# Mutating a nanobody against a Collinsella DNA methyltransferase

The starting design is a 118-residue nanobody (VHH) modelled against a DNA methyltransferase from Collinsella, or possibly one domain of it. All structures and binding effects here are computed, and none is measured.

Target sequence: MGKVLDEDLVYEILSVVAEIPAGCVASYGQIARLIGREKNSRLVGAVLSEADRYGDYPCHRVVNHAGRLAPNFPDQRALLTEEGVAFRDNGCVDMKKHQWNE

Starting nanobody: EVQLVESGGGLVQPGGSLRLSCAASDYTFSLYNMGWYRQAPGKGREFVAAISSRGRITYADSVKGRFTISRDNSKNTVYLQMNSLRAEDTAVYYCAAWRPYSSSSVYWGQGTQVTVSS

Modelled complex:
Amino acid sequence: MGKVLDEDLVYEILSVVAEIPAGCVASYGQIARLIGREKNSRLVGAVLSEADRYGDYPCHRVVNHAGRLAPNFPDQRALLTEEGVAFRDNGCVDMKKHQWNE
Amino acid sequence: EVQLVESGGGLVQPGGSLRLSCAASDYTFSLYNMGWYRQAPGKGREFVAAISSRGRITYADSVKGRFTISRDNSKNTVYLQMNSLRAEDTAVYYCAAWRPYSSSSVYWGQGTQVTVSS
């Protein structure tokens, strides 16, 4: 996974990421399910870490199932705030309001 | 790994300008998001500005319209142009480099002091 032979998978994942609307977020598990790889949500994170090699994708819209931001993404909150995304007191995205309806 | 060296800090009067530079040591600089954070005495480190590897720019509300971030990948350097400086901008300014969703840590420079005082 993550080699040249995996480029079809990379584009599948990034195509789903590209469809997340501004003001919405999706979880890693949600993206994995949408591409038929429900058991392999870590694969989504691996692809996201390389996404800038393939284009300008709205990767900041991907969070975990509880709405927790990625720890090594220090401006993720600022990017989501510009799109009108609300946060709870614990710093997680308000998933009831902002999770993508797919 | 990535080493980051800031320069351009100093003492300036209110309303003045400074330009900070951050040179990166790694040829993979173009793959990194870059940003500036600052830390005033007795406070936590706070976000100032970021520019992605693809050129997407974000500012903290407190600096919008006064600060401009830019990058020059041919020189492995990110810049922060600071105009209309105020006393509350006094801080150590840190350059940072990161790759979203990477297992790598955020890389930090050593900091450069900016002092806005009459």

Numbering runs sequentially along each chain, not by an antibody scheme. The binder's CDR3 sets Y101 among target Y28, L48, S49, C59, A70 and F73, while its neighbours follow the target loop from N72 to D75. Binder R54, R56 and R99 face an acidic stretch that includes target E50, D52 and D56. Framework residues Y37 and F47 rest against target P74, D75 and A78. The starting design is the first running best.

## Design 1: Y101R

With Y101R, the binder is predicted to hold the target far less firmly. Y101 fills a largely hydrophobic pocket, hydrogen bonding to target Q76 and the backbone of C59 and V62. The arginine variant has no reliable pose, probably because a flexible, charged side chain is costly to bury there.

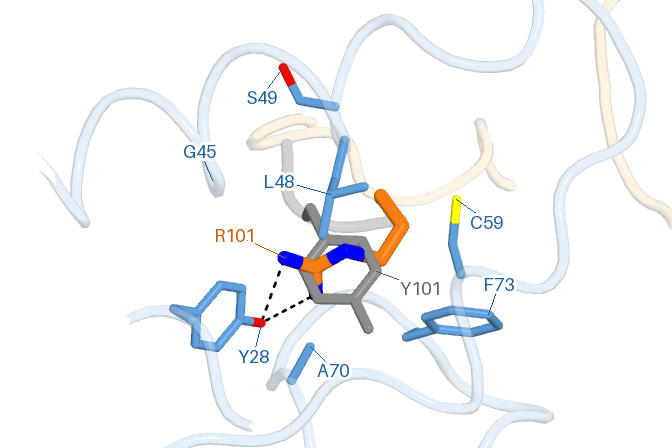
Y101R among target Y28, L48, C59 and F73, with the old side chain gray, the new one orange and target residues blue. Each close-up shows one of several predicted models, with close polar atoms joined by dashes; only those that persist from model to model count as bonds in the text.

## Design 2: R54L

With the running best as the baseline, R54L sharply lowers predicted affinity. In CDR2, R54 hydrogen bonds to the backbone of target D52 and lies against G55 and D56. Leucine offers neither a side-chain donor nor a positive charge to this acidic surface, which may be why the variant's placement is uncertain.

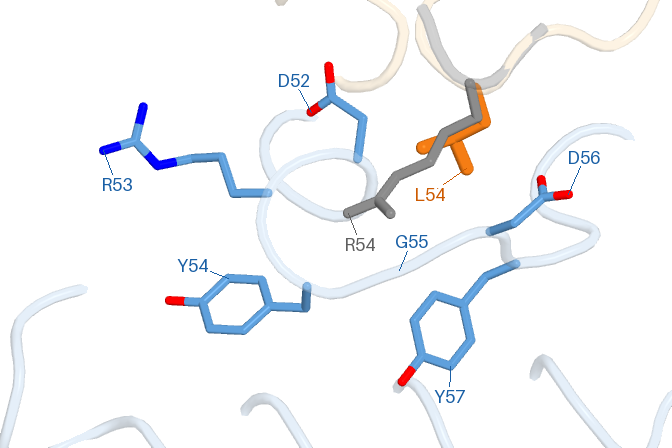
R54L laid onto the earlier design's pose, near target D52, G55 and D56.

## Design 3: S102R

The S102R variant shows much poorer modelled binding. Binder S102 hydrogen bonds to target N72 through its backbone. Arginine could in principle keep that bond, yet no dependable pose emerges. The long side chain may disturb the loop beside Y101.

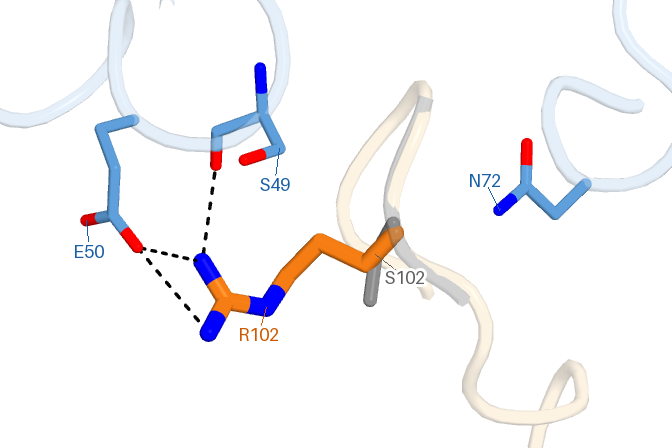
S102R near target S49, E50 and N72.

## Design 4: S102G

Checked in silico, S102G looks like a major downgrade. Glycine also has the backbone needed to bond with target N72, but this complex is again unresolved. With both a larger and a smaller residue faring badly, serine may help set the shape of CDR3.

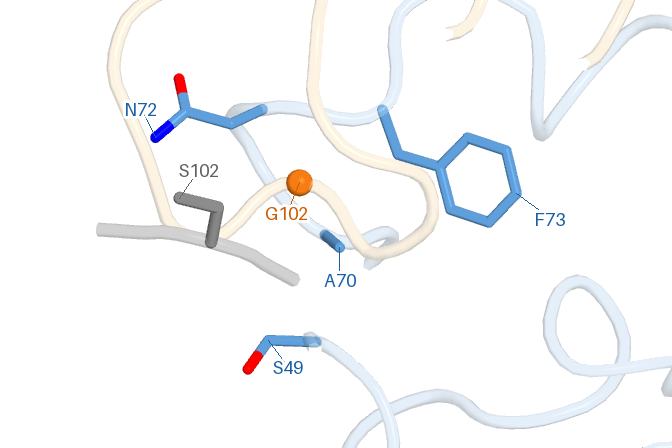
S102G laid onto the earlier design's pose, near target S49, A70, N72 and F73.

## Design 5: Y101F

Taken alone, Y101F is predicted to bind more tightly than the running best. The ring keeps its contacts with target Y28, L48, S49, C59, A70 and F73. The hydrogen bonds to C59, V62 and Q76 disappear, as does one from binder R56 to target H60.

Ring packing therefore seems to matter most here, and the hydroxyl's bonds may not repay the cost of taking it out of water. Y101F is carried forward as the running best.

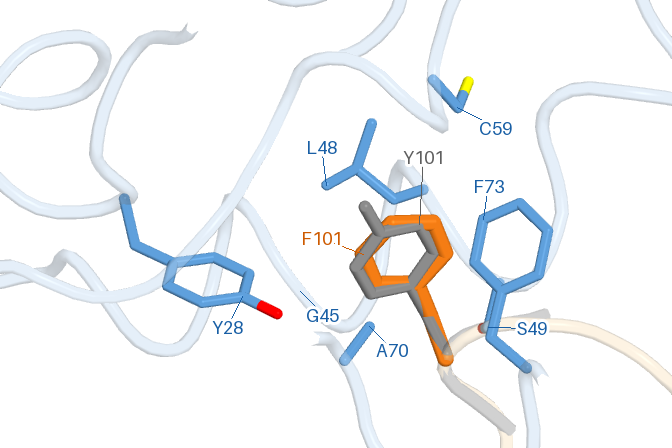
Y101F among target Y28, L48, S49, C59, A70 and F73.

## Design 6: W98R

As a variant of the running best, W98R is expected to be a far weaker binder. In the Y101F design, W98 covers target F73, P74 and D75 and hydrogen bonds to D75. Arginine could pair with that aspartate, but the variant finds no convincing pose. Charge apparently cannot replace the broad indole face.

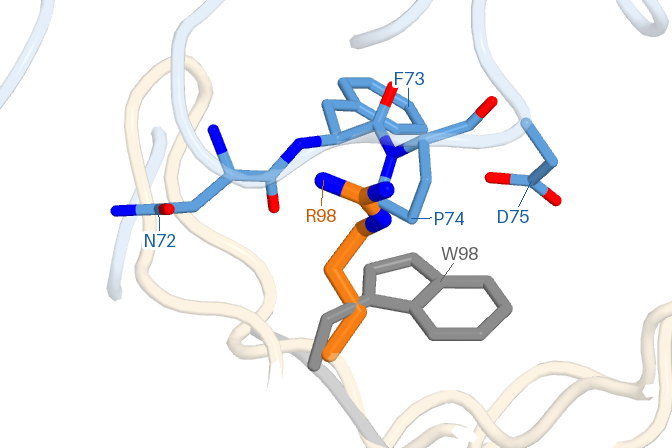
W98R laid onto the earlier design's pose, near target F73, P74 and D75.

## Design 7: F101S

With F101S, the modelled binder holds the target much less firmly. The phenyl ring spans the pocket lined by target Y28, L48 and F73, and with serine the binder cannot be placed reliably. So short and polar a side chain would presumably leave the pocket mostly empty.

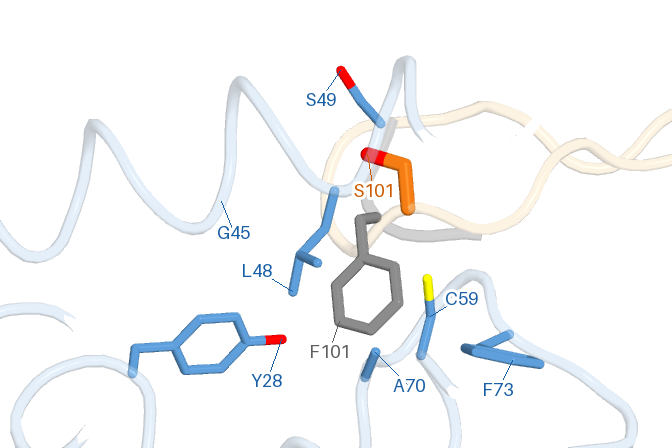
F101S among target Y28, L48, C59 and F73.

## Design 8: P100T

Relative to the running best, P100T greatly lowers computed affinity. Binder P100 leans against target F73 and immediately precedes F101. The threonine variant's pose is in doubt, perhaps because proline's constrained backbone helps aim F101 into its pocket.

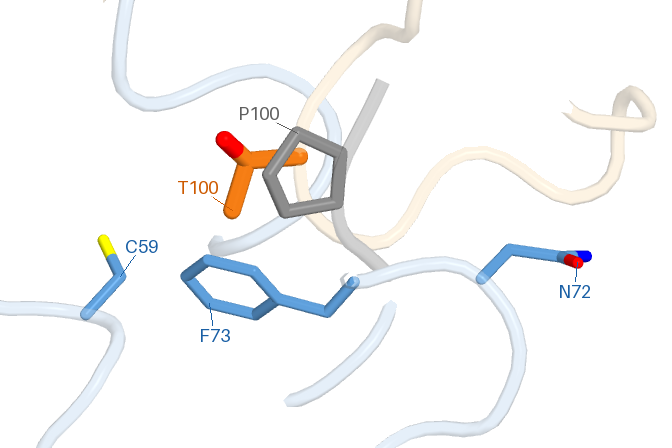
P100T near target C59, N72 and F73.

## Design 9: R99L

The R99L variant shows poorer predicted binding. Binder R99 forms salt bridges with target E50 and D52 and hydrogen bonds to the backbone of S49. Leucine makes no lasting contact, and the pose shifts: binder W98 loses its hold on target D75, and V106 leaves P74. The arginine's polar links likely help position the whole loop.

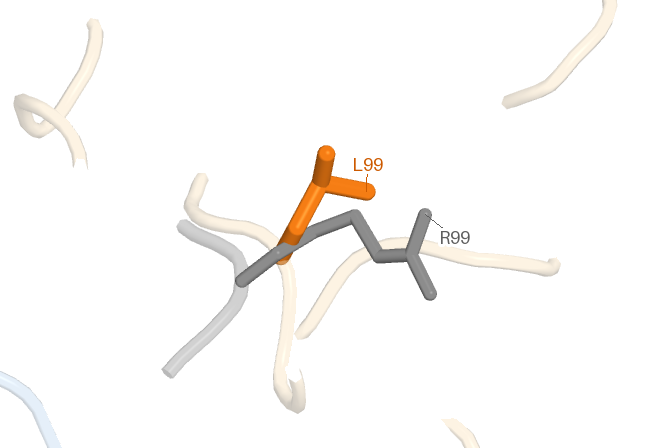
R99L with the old binder laid onto the new pose, where no target residue is close enough to draw.

## Design 10: R56F

In silico, R56F looks like a large downgrade. The CDR2 residue R56 forms a salt bridge with target D56, which phenylalanine cannot do. No trustworthy pose remains, suggesting that this spot needs charge more than hydrophobic bulk.

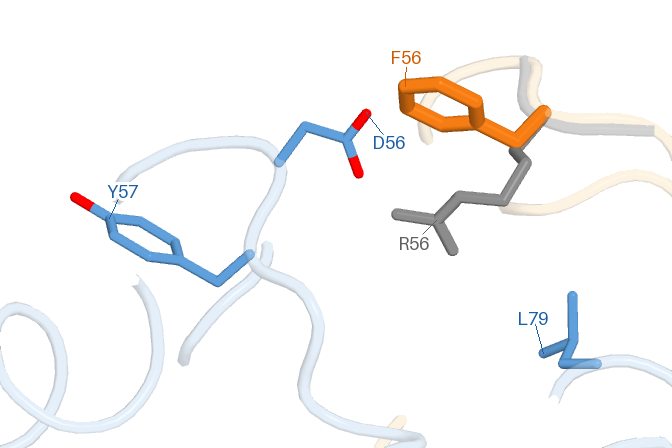
R56F laid onto the earlier design's pose, near target D56, Y57 and L79.

## Design 11: P100I

On its own, P100I is expected to bind far less tightly than the running best. Isoleucine keeps proline's contact with target F73 and also reaches C59, so the contacts do not explain the drop. Like threonine, it lacks the proline ring, which again points to backbone shape as a possible cause.

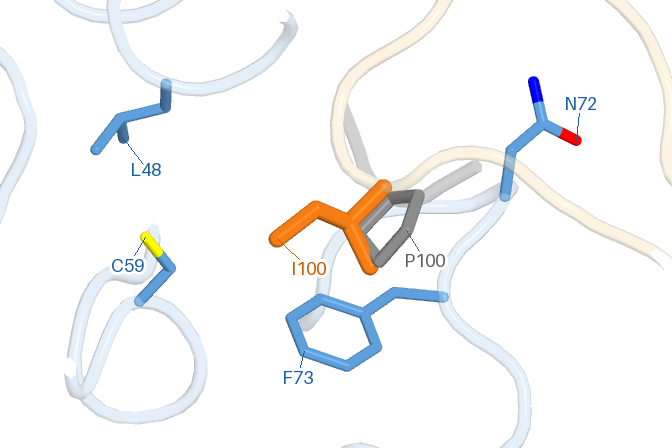
P100I near target L48, C59, N72 and F73.

## Design 12: S102G

As a variant of the running best, which now carries Y101F, S102G is a much weaker binder by prediction. The backbone bond to target N72 survives. However, binder W98 loses its hydrogen bond to target D75, and R99 loses its bond to the S49 backbone. Glycine may loosen CDR3 enough to unsettle these nearby residues.

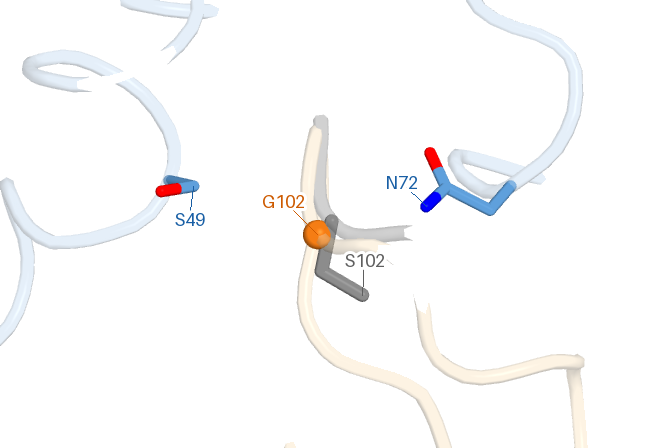
S102G near target S49 and N72.

## Design 13: S104L

With S104L, the binder is predicted to hold the target about as firmly. Serine and leucine both hydrogen bond to target N72 through the backbone, and elsewhere binder R54 loses a contact with target D52. The leucine side chain touches nothing on the target, which probably explains the tolerance. The mutation is not carried forward.

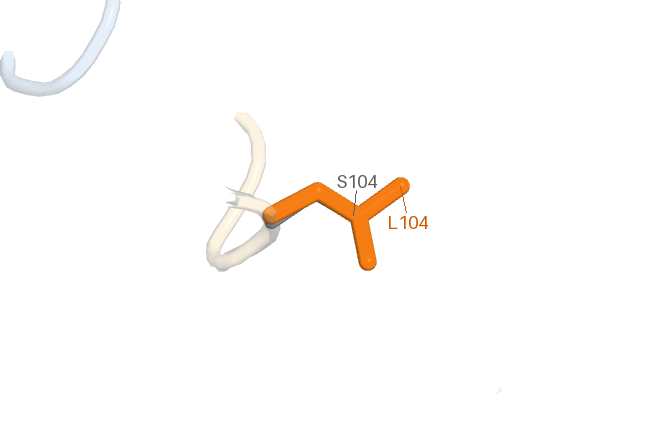
S104L, with no target residue close enough to draw.

## Design 14: W98I

Against the running best, W98I steeply lowers modelled affinity, and the pose becomes uncertain. Isoleucine is hydrophobic, but it has neither tryptophan's flat surface for target F73 and P74 nor its donor for D75. Together with W98R, this suggests that neither a donor nor hydrophobicity is enough without the indole.

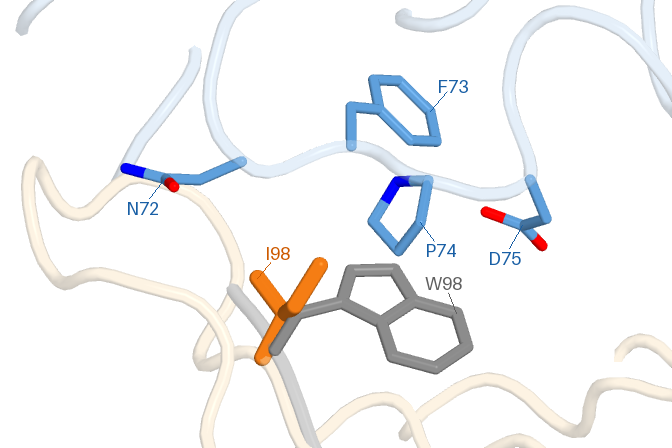
W98I laid onto the earlier design's pose, near target F73, P74 and D75.

## Design 15: R99P

The R99P variant shows far poorer computed binding. The links to target S49, E50 and D52 vanish, proline makes no persistent contact, and the binder adopts a different pose. Leucine removes the same charge with a milder effect, so a proline next to P100 may also distort CDR3.

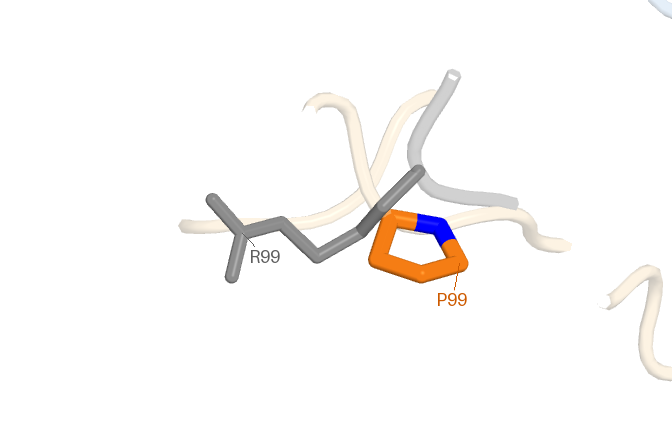
R99P with the old binder laid onto the new pose, where no target residue is close enough to draw.

## Design 16: F101H

Checked in silico, F101H looks like a severe downgrade. Histidine keeps an aromatic ring in place of the one lying against target Y28, L48 and F73, but gives no dependable pose. Its ring is smaller and more polar, so aromaticity alone seems insufficient.

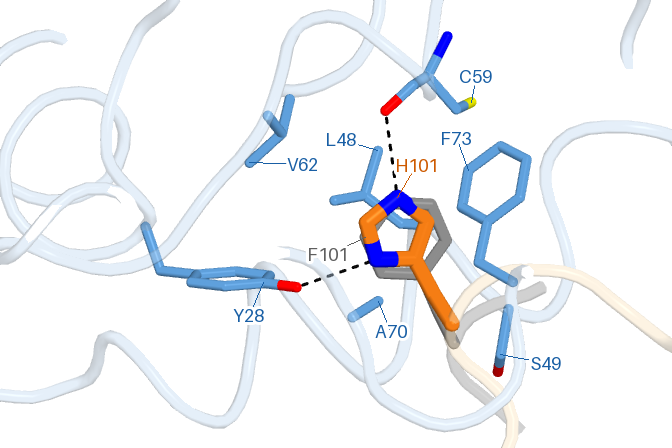
F101H among target Y28, L48, C59, V62 and F73.

## Design 17: F101N

Taken alone, F101N is predicted to bind much less tightly than the running best. Replacing the ring between target L48, A70 and F73 with a short amide leaves the binding mode unresolved. As with serine and histidine, the likely problem is too little nonpolar surface to fill the pocket.

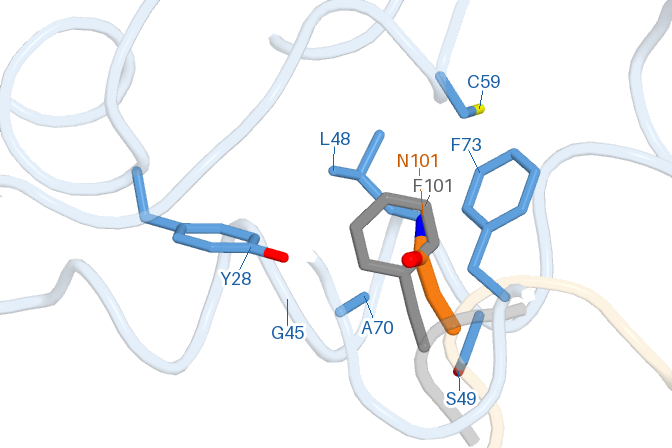
F101N among target Y28, L48, A70 and F73.

## Design 18: R56Y

As a variant of the running best, R56Y is computed to be a far weaker binder. Tyrosine can donate a hydrogen bond but cannot reproduce the salt bridge to target D56, and no clear pose forms. Both aromatic replacements are consistent with a need for arginine's charge or flexible reach.

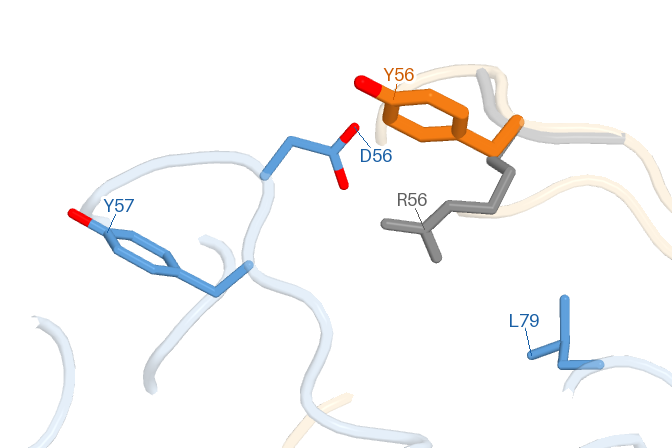
R56Y laid onto the earlier design's pose, near target D56, Y57 and L79.

## Design 19: T58V

With T58V, the binder is predicted to hold the target more firmly. In the running best, CDR2 residue T58 touches target L79. Valine contacts both A78 and L79, and binder R56 now also rests against L79. Swapping a hydroxyl for a methyl at nearly constant size plausibly suits this nonpolar helix surface.

The gain comes despite losses elsewhere: binder S53 and R54 give up a hydrogen bond and a packing contact, respectively, with target D52, and R99 loses its salt bridge to E50. T58V is carried forward.

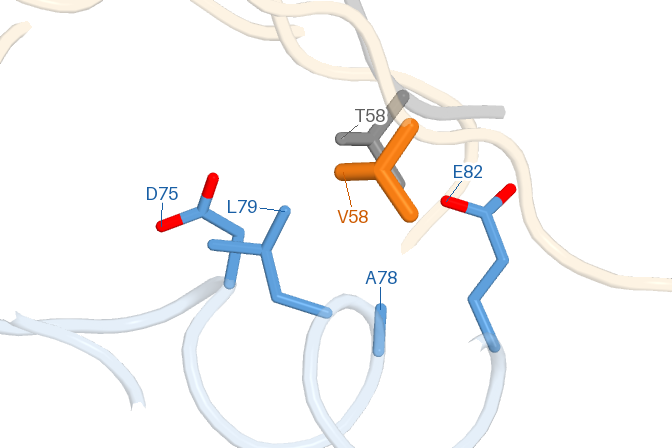
T58V near target D75, A78, L79 and E82.

## Final design: Y101F+T58V

The best design overall is Y101F+T58V. It has a confidently modelled interface and is predicted to bind far better than the start. In its framework, Y37 hydrogen bonds to the backbone of target P74, and K64 forms a salt bridge with target E82.

Final nanobody: EVQLVESGGGLVQPGGSLRLSCAASDYTFSLYNMGWYRQAPGKGREFVAAISSRGRIVYADSVKGRFTISRDNSKNTVYLQMNSLRAEDTAVYYCAAWRPFSSSSVYWGQGTQVTVSS

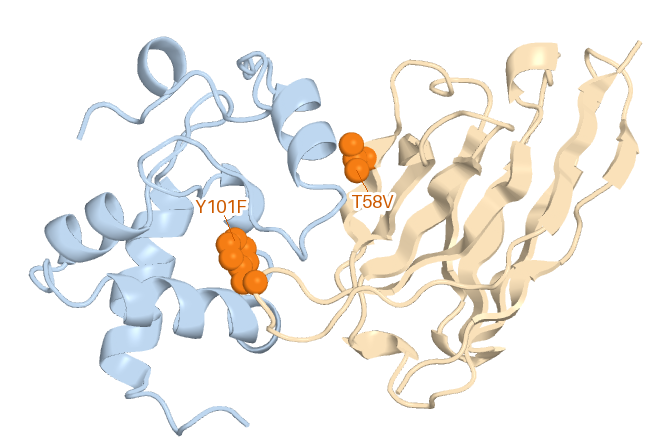
The whole final complex, with the target pale blue, the binder pale orange and the side chains changed by Y101F+T58V as orange spheres.

## What this target wants from a binder

The predictions favor a large, nonpolar ring at binder position 101, in the pocket around target Y28, L48, C59, A70 and F73. Phenylalanine does better than tyrosine, while charged or smaller polar residues do far worse. They also favor tryptophan at 98 over target P74 and D75, and valine at 58 against target A78 and L79.

Along the acidic stretch around target D52 and D56, the predictions favor arginine at binder positions 54, 56 and 99, where every uncharged replacement tried lowers expected affinity. Binder P100 and S102 are best kept, probably because they shape the loop around F101. Position 104 contacts the target through its backbone and accepts leucine without gain.

The changes to avoid are emptying the pocket or putting charge in it, replacing the tryptophan or these arginines, and loosening CDR3. The predicted gains come from removing a hydroxyl at a nonpolar surface while nearly preserving the side chain's shape.